Target, the Holliday junction branch migration subunit RuvA from Flavobacteriales: MITHLRGKLIEKNQSYLIIDCHGVGYHIHISLYTHSSLLEEEGKDICIHTYLFIKDNQHVLYGFFDKIERKIFSYLISVNGIGPSSAIMLLSSLTPYEIEKSISKEDIKAFDKVKGIGTKTAQRIIIELKDKFTKEIFYKKVKNENTPYSIKKEALSALSVLGFSTKESKKILDDILNEHPEFSVENLIKESLKKL

Starting design, a 92-residue minibinder: SDKEYYGALIRKLVAFYEKIERMYREAVEKKRKGEASPLEITAAMIKVRRLRRIALYIARALLMAVKESPENMEEGERILREIIRRLEAALQ

The two are predicted to dock like this:
């Protein structure tokens, strides 16, 4: 199981990434949600959440901006008639939030507007997934699975916007997280600013 | 001084916030005029939401830092609280 890849972003386009991990280039299929959510430019370091799909001796990596997107992808492909390509199309037309909301509200029309998704398929998605999304627990459960890595990634983005070098920021964030792995993104940024 | 340091950072946040909101208004206007595909509009809104969340993290962190400082930064606090209010509304 490959849960994530960390490396240099070699190529970024709307349908895939190429990430170089110590001399190994990985081709990773992505949604428009992931493409648009990634702020990193080619040549910069990146970490992406992944899902390894194995079919007929083919190993295909799918990439996701966050764990919520990957979880929704996993739920979508569990529905009869929904493969990875259709799930990526859904995540390229609707955000993870919009997908969850539309399933909870049983909004068939939100799904049947997506290319390749007909009314019967939209109904099947809602029927099979509504119990998973109508429970308040879904977003709480997925949010509570935030890791020190994802918190560090958000803090790095914030410090970069403020004009601090990624190299210096990583060093300081690592030191702070080593002592305070429980810090929020906001606290991590705040304490970093005291040291920068 | 803390006032100079955080004041400069607050100005960078304001510029970033204004850039984000300009991106939002441009996307909304292109949608209204039919000048962009549904896919282009979706991509723009995803990016705006991502940037707004980063701006919110920054604004909250700066407010915490400014409040912990012994120096008086009332103007900075006011600016930060207003940006936080607007971003929280936009993200919900």
């Amino acid at each position: 199981m490959i849960t994530h890849l960390r490396g240099k972003l070699i190529e970024k386009n709307q349908s895939y990434l190429i990430i170089d991990c110590h001399g190994v280039g990985y081709h990773i299929h992505i949604s428009l949600y992931t493409h648009s959510s990634l702020l990193e430019e080619e040549g910069k370091d990146i970490c992406i959440h992944t899902y390894l799909f194995i079919k007929d001796n083919q190993h295909v990596l799918y990439g996701f901006f966050d764990k919520i997107e990957r979880k929704i992808f996993s739920y979508l492909i569990s529905v009869n008639g929904i493969g990875p390509s259709s799930a990526i199309m859904l995540l390229s037309s609707l955000t993870p939030y919009e997908i969850e909301k539309s399933i909870s509200k049983e909004d068939i029309k939100a799904f049947d507007k997506v290319k390749g998704i007909g009314t019967k398929t939209a109904q099947r998605i809602i029927i099979e997934l509504k119990d998973k999304f109508t429970k308040e627990i879904f977003y709480k459960k997925v949010k509570n699975e935030n890791t020190p890595y994802s918190i560090k990634k958000e803090a790095l983005s914030a410090l970069s916007v403020l004009g601090f070098s990624t190299k210096e920021s990583k060093k300081i964030l690592d030191d702070i997280l080593n002592e305070h792995p429980e810090f929020s993104v906001e606290n991590l940024i705040k304490e970093s600013l005291k040291k920068l | 001084s803390d006032k100079e340091y955080y004041g400069a950072l607050i100005r960078k946040l304001v510029a970033f916030y204004e850039k984000i909101e300009r991106m939002y208004r441009e996307a909304v206007e292109k949608k209204r005029k039919g000048e962009a595909s549904p896919l282009e509009i979706t991509a723009a809104m995803i990016k705006v939401r991502r940037l707004r969340r980063i701006a919110l993290y920054i604004a909250r962190a700066l407010l915490m830092a400014v409040k912990e400082s012994p120096e008086n930064m009332e103007e900075g606090e006011r600016i930060l609280r207003e940006i936080i209010r607007r971003l929280e509304a936009a993200l919900q």

The site was mostly helical. The binder's first helix lay against target V161, L162, F164 and L193, while its second ran from target L32 and S36, past E154 and A158, to E186 and K190. Every binding outcome here was computed from predicted structures, so neither contacts nor outcomes were measured.

The first mutant carried the binder replacements K12->F and M64->Q, and the pair was predicted to be binding-neutral. F12 gave up the lysine's hydrogen bond to the target L162 backbone but added contact with V161. Q64 kept target K190 and lost N187. The starting design remained the best design so far.

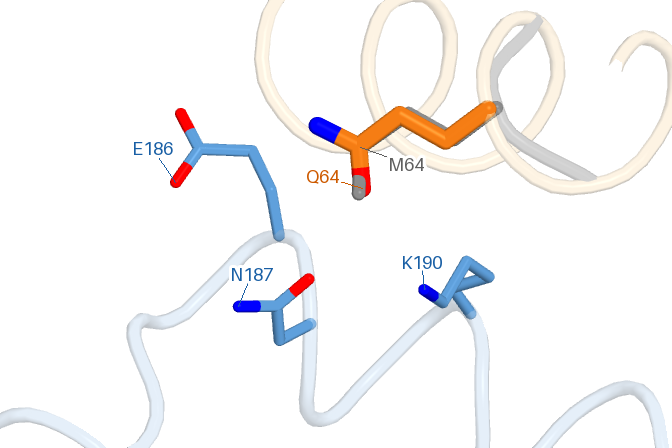
M64->Q near target E186, N187 and K190, with the old side chain gray, the new one orange and target residues blue. The close-ups each come from a single predicted structure, whose polar contacts are dashed; some don't hold up in repeat predictions, and the text doesn't count them.

As a result of L9->S and E68->D, predicted affinity was neither gained nor lost. Binder L9 had nestled among target L162, F164 and L193, whereas serine only grazed L162. D68 kept the salt bridge to target K190 but not the one to K194. The contacts didn't explain why this cost so little, and neither replacement was kept.

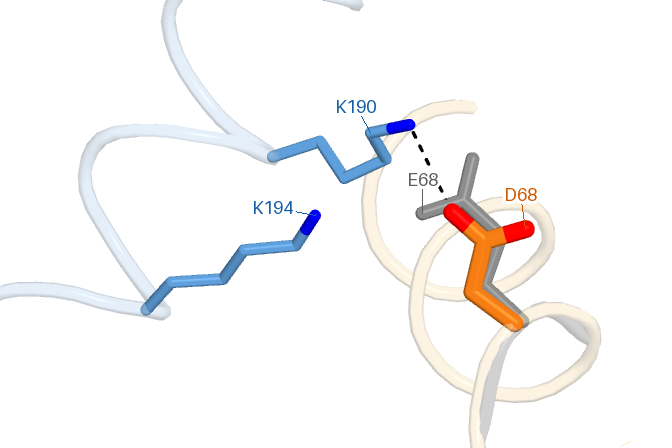
E68->D beside target K190 and K194.

The modelled consequence of Y5->F and V48->T was preserved binding. Lacking the hydroxyl, F5 lost a hydrogen bond to the target L193 backbone but still leaned on F164, which suggested that the bond was dispensable here. Binder position 48 had no consistent target contact either way. The starting design stayed.

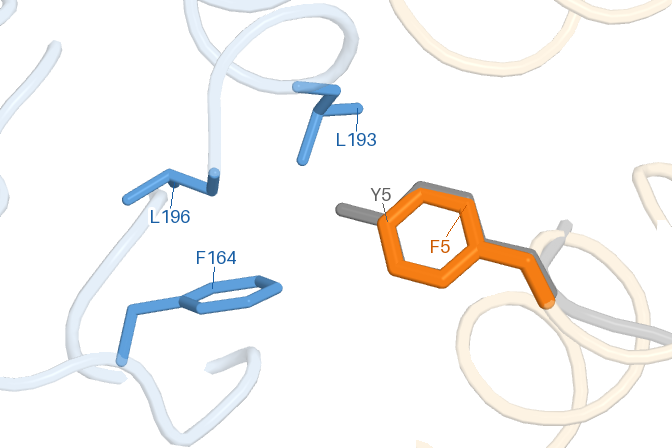
Y5->F with target F164, L193 and L196.

The model said L39->N and I46->L in the binder left the interface about as strong. N39 touched target L32 as the leucine had. Binder I46 had covered target Y33, S36, S37 and T95, while L46 reached only L32. A new backbone hydrogen bond from binder A43 to target S36 may have compensated. The pair was set aside.

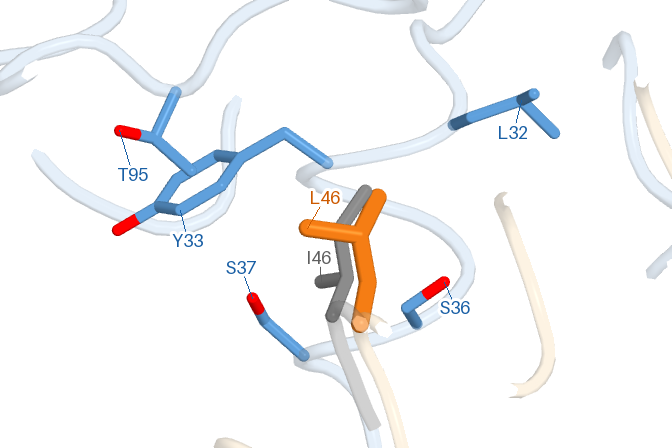
I46->L among target L32, Y33, S36, S37 and T95.

Against the target, A43->G and L51->M made for a better predicted binder. A43 had rested on target L32, whereas G43 hydrogen-bonded through its backbone to target S36. M51 kept the leucine's contact with target L39, and binder T42 and K47 picked up target L32 and L39, respectively. Removing a methyl group may have let the helix settle closer, though neither replacement was tested alone. This became the best design so far.

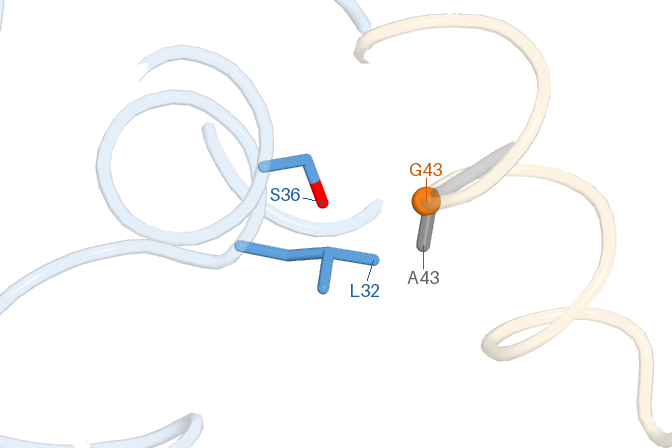
A43->G next to target L32 and S36.

On that background, Y5->W with F16->W was a computed gain for binding. W5 held on to target F164 and the hydrogen bond to the L193 backbone, which an indole NH can donate, and traded packing against L193 for L196. W16 spanned target L39 and V161, where phenylalanine had reached only V161. Binder R50 also gained a hydrogen bond to target S157. The larger rings plausibly covered more hydrophobic surface, and both were carried forward.

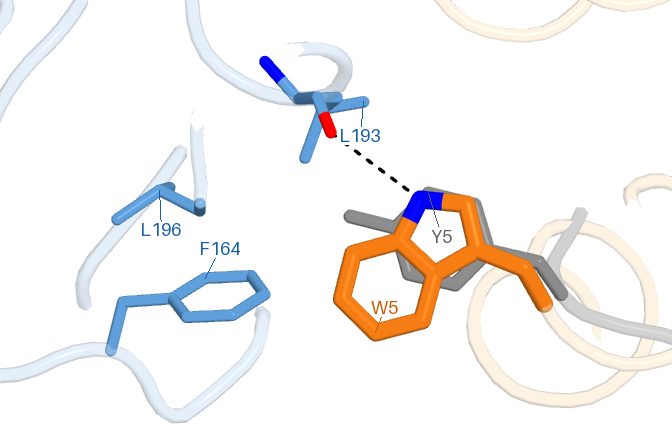
Y5->W with target F164, L193 and L196.

For this binder, L9->Y and Y57->R were predicted to hinder binding. Y9 kept the leucine's partners. Y57 had lain across target E154, V185 and E186, and arginine kept V185 while forming salt bridges with both glutamates. However, binder R50 lost its own bridge to target E154, and binder W5 came off target F164. Competition between arginines or crowding by Y9 could have been responsible. Both replacements were dropped.

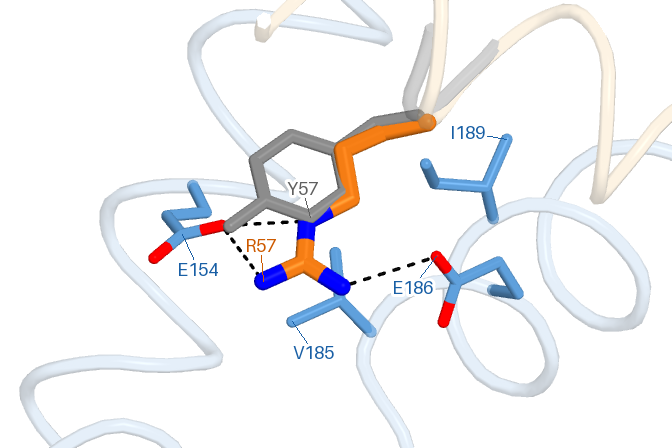
Y57->R near target E154, V185, E186 and I189.

As a result of binder L39->R and T42->K, predicted affinity was gained. Both positions still touched target L32, while R39 added a hydrogen bond to target Q14 and K42 a salt bridge to target E98. These long side chains probably suited the spot because their carbon stems could cover a leucine while their tips reached polar partners. Both joined the best design so far.

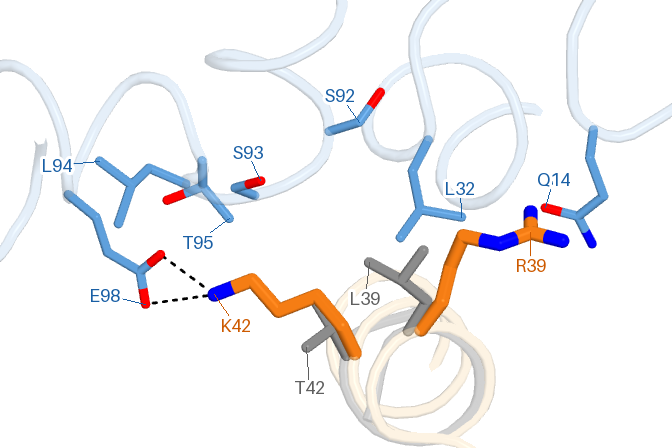
T42->K and L39->R with target Q14, L32, T95 and E98.

The computed consequence of Y6->E and R50->N was greatly weakened binding. Binder Y6 had only brushed target L193 and K194, and E6 made no lasting contact. N50 stayed against target S37 and L39 and bonded to the S37 backbone, but lost F65, the E154 salt bridge and the S157 hydrogen bond. Binder R53 took up target E154, while both tryptophans lost contacts. Losing arginine's reach seemed the likelier cause, though it wasn't isolated. The mutant was discarded.

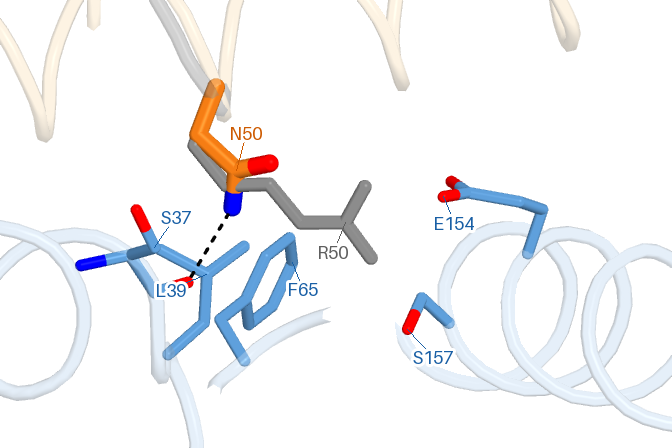
R50->N among target S37, L39, F65, E154 and S157.

According to the model, I46->V and Y57->F weakened the interface. The shorter valine kept target Y33 and S36 but let go of L32 and T95, whereas F57 retained all the tyrosine's partners. That pointed to thinner packing at binder position 46, without excluding a role for the tyrosine hydroxyl. Neither was kept.

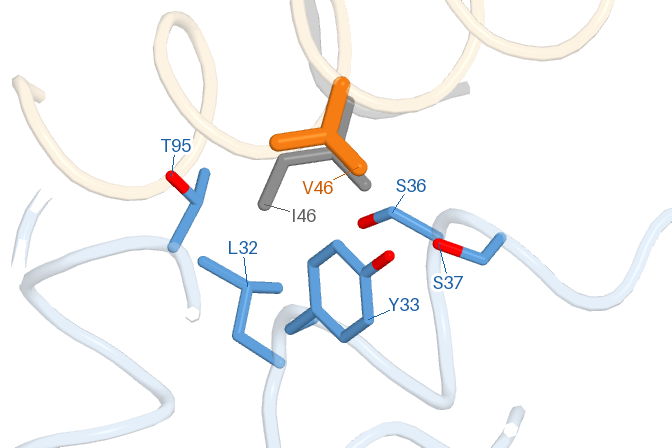
I46->V with target L32, Y33, S36 and T95.

I54->W and R60->H made for a far worse binder in the prediction. I54 had fitted against target S157, A158 and V161. Tryptophan left the latter two for target S37 and L39 and hydrogen-bonded to E154. H60 still touched target E186 but without the salt bridge. Farther away, binder R39, K42 and G43 lost their polar links, as if the bulky ring had displaced the helix. The best design so far stood.

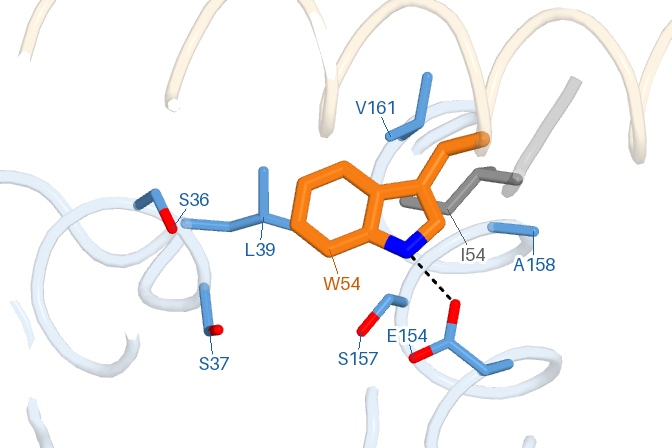
I54->W amid target S37, L39, E154, S157, A158 and V161.

The binder reversion R39->L together with I54->T was a predicted loss for binding. Leucine kept target L32 but could not hydrogen-bond to Q14, and the smaller, more polar T54 fell short of target V161. Binder W16 and R50 also lost target L39 and S157, respectively. Either replacement could have done the damage, and neither was carried forward.

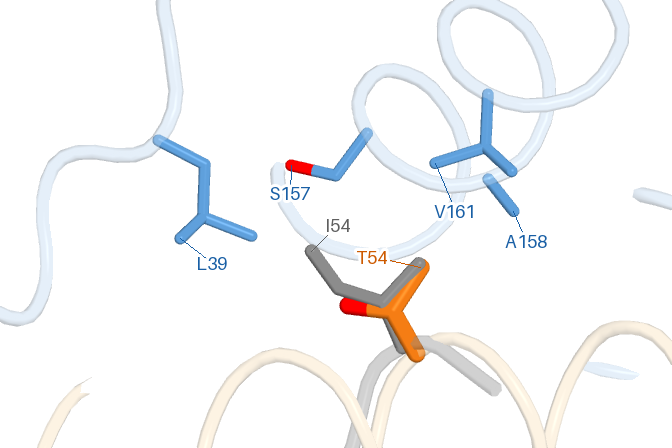
I54->T beside target L39, S157, A158 and V161.

For this binder, I46->F and L91->M hindered modelled binding. F46 left target S36 and spread onto S92, S93 and L94. Binder K42 switched to the target S93 backbone, ceding the E98 salt bridge to binder R49. Position 91, on the binder's third helix, had no stable target contact before or after, so the ring was the likelier cause despite its wider footprint. The pair was dropped.

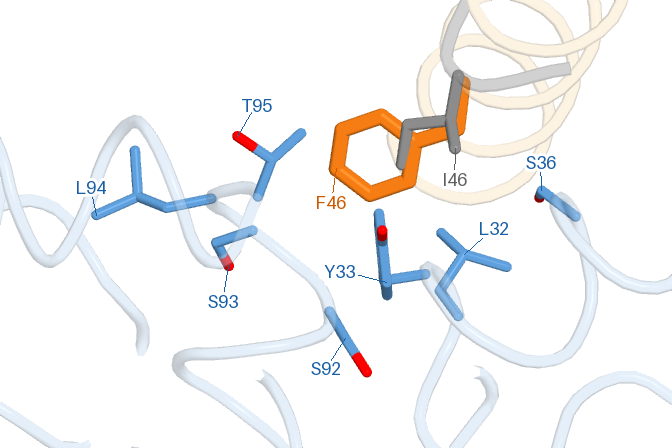
I46->F with target L32, Y33, S36 and S92 through T95.

With K12->S and M64->Y, computed affinity was neither gained nor lost. Serine gave up the hydrogen bond to the target L162 backbone and scarcely reached that residue. Y64 kept target K190 and exchanged N187 for E186. As in the first mutant, these binder positions appeared tolerant, and the best design so far was unchanged.

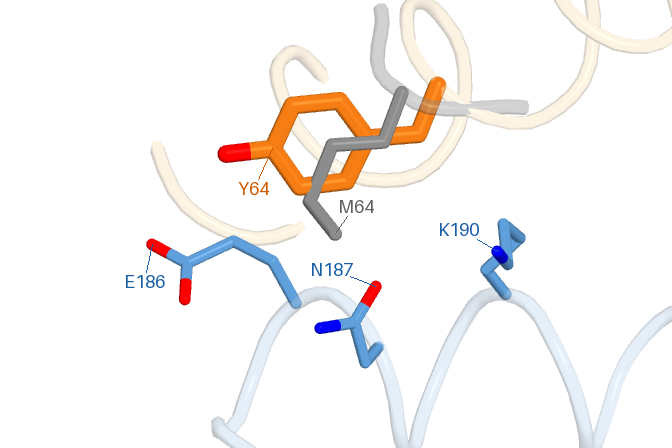
M64->Y near target E186, N187 and K190.

The predicted consequence of K47->L and I54->L was much weaker binding. Binder position 47 moved from target L39 to S36, and L54 kept target S157 and A158 but lost V161. Binder R39 parted from target Q14, and K42 from target L32 and E98. New contacts, including a salt bridge from binder K19 to target E41, apparently didn't compensate. Leucine's different branching may have shifted the helix, though K47->L could have contributed too. Neither was kept.

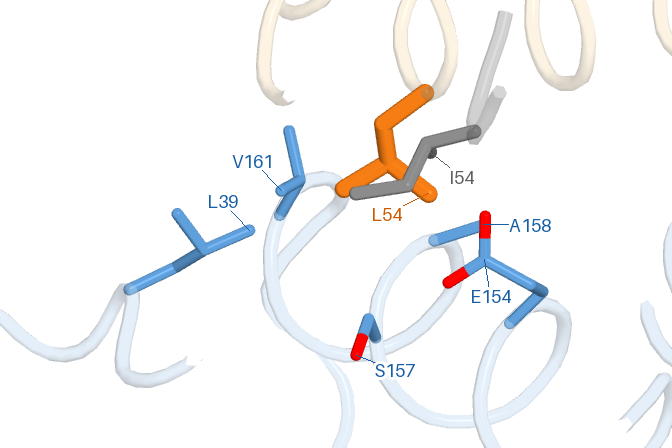
I54->L with target L39, E154, S157, A158 and V161.

The best design overall combined Y5->W, F16->W, L39->R, T42->K, A43->G and L51->M. It ranked far above the start in predicted binding, with a confidently modelled interface.

Its sequence: SDKEWYGALIRKLVAWYEKIERMYREAVEKKRKGEASPREIKGAMIKVRRMRRIALYIARALLMAVKESPENMEEGERILREIIRRLEAALQ

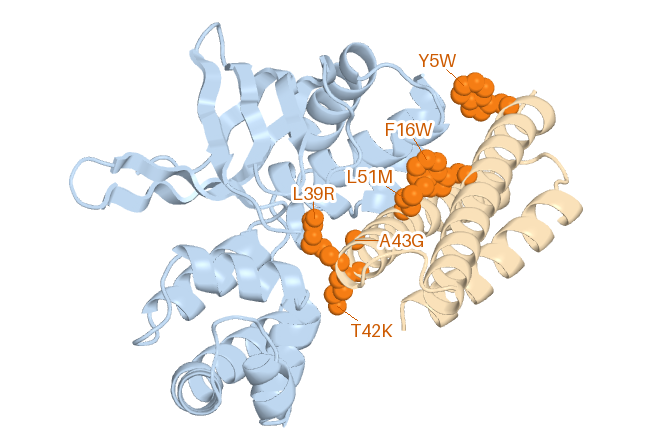
The whole final complex, with the target pale blue, the binder pale orange and side chains that differ from the start as orange spheres.

For this target, the predictions favored a second helix built around binder I46, R50, I54 and Y57. That meant isoleucines against target L32/Y33 and A158/V161, an arginine reaching target E154 and S157, and a tyrosine over target V185. Around this core they favored binder tryptophans at 5 and 16, long positive side chains at 39 and 42, and glycine at 43 with methionine at 51, each supported only as a pair. Binder positions 12, 64 and 68 looked more forgiving.

The predictions argued against changing the size of binder I46, shortening R50, putting another arginine at 57, or replacing I54, where every alternative tried lost target V161. Those replacements also came with partners, so each warning remained an inference.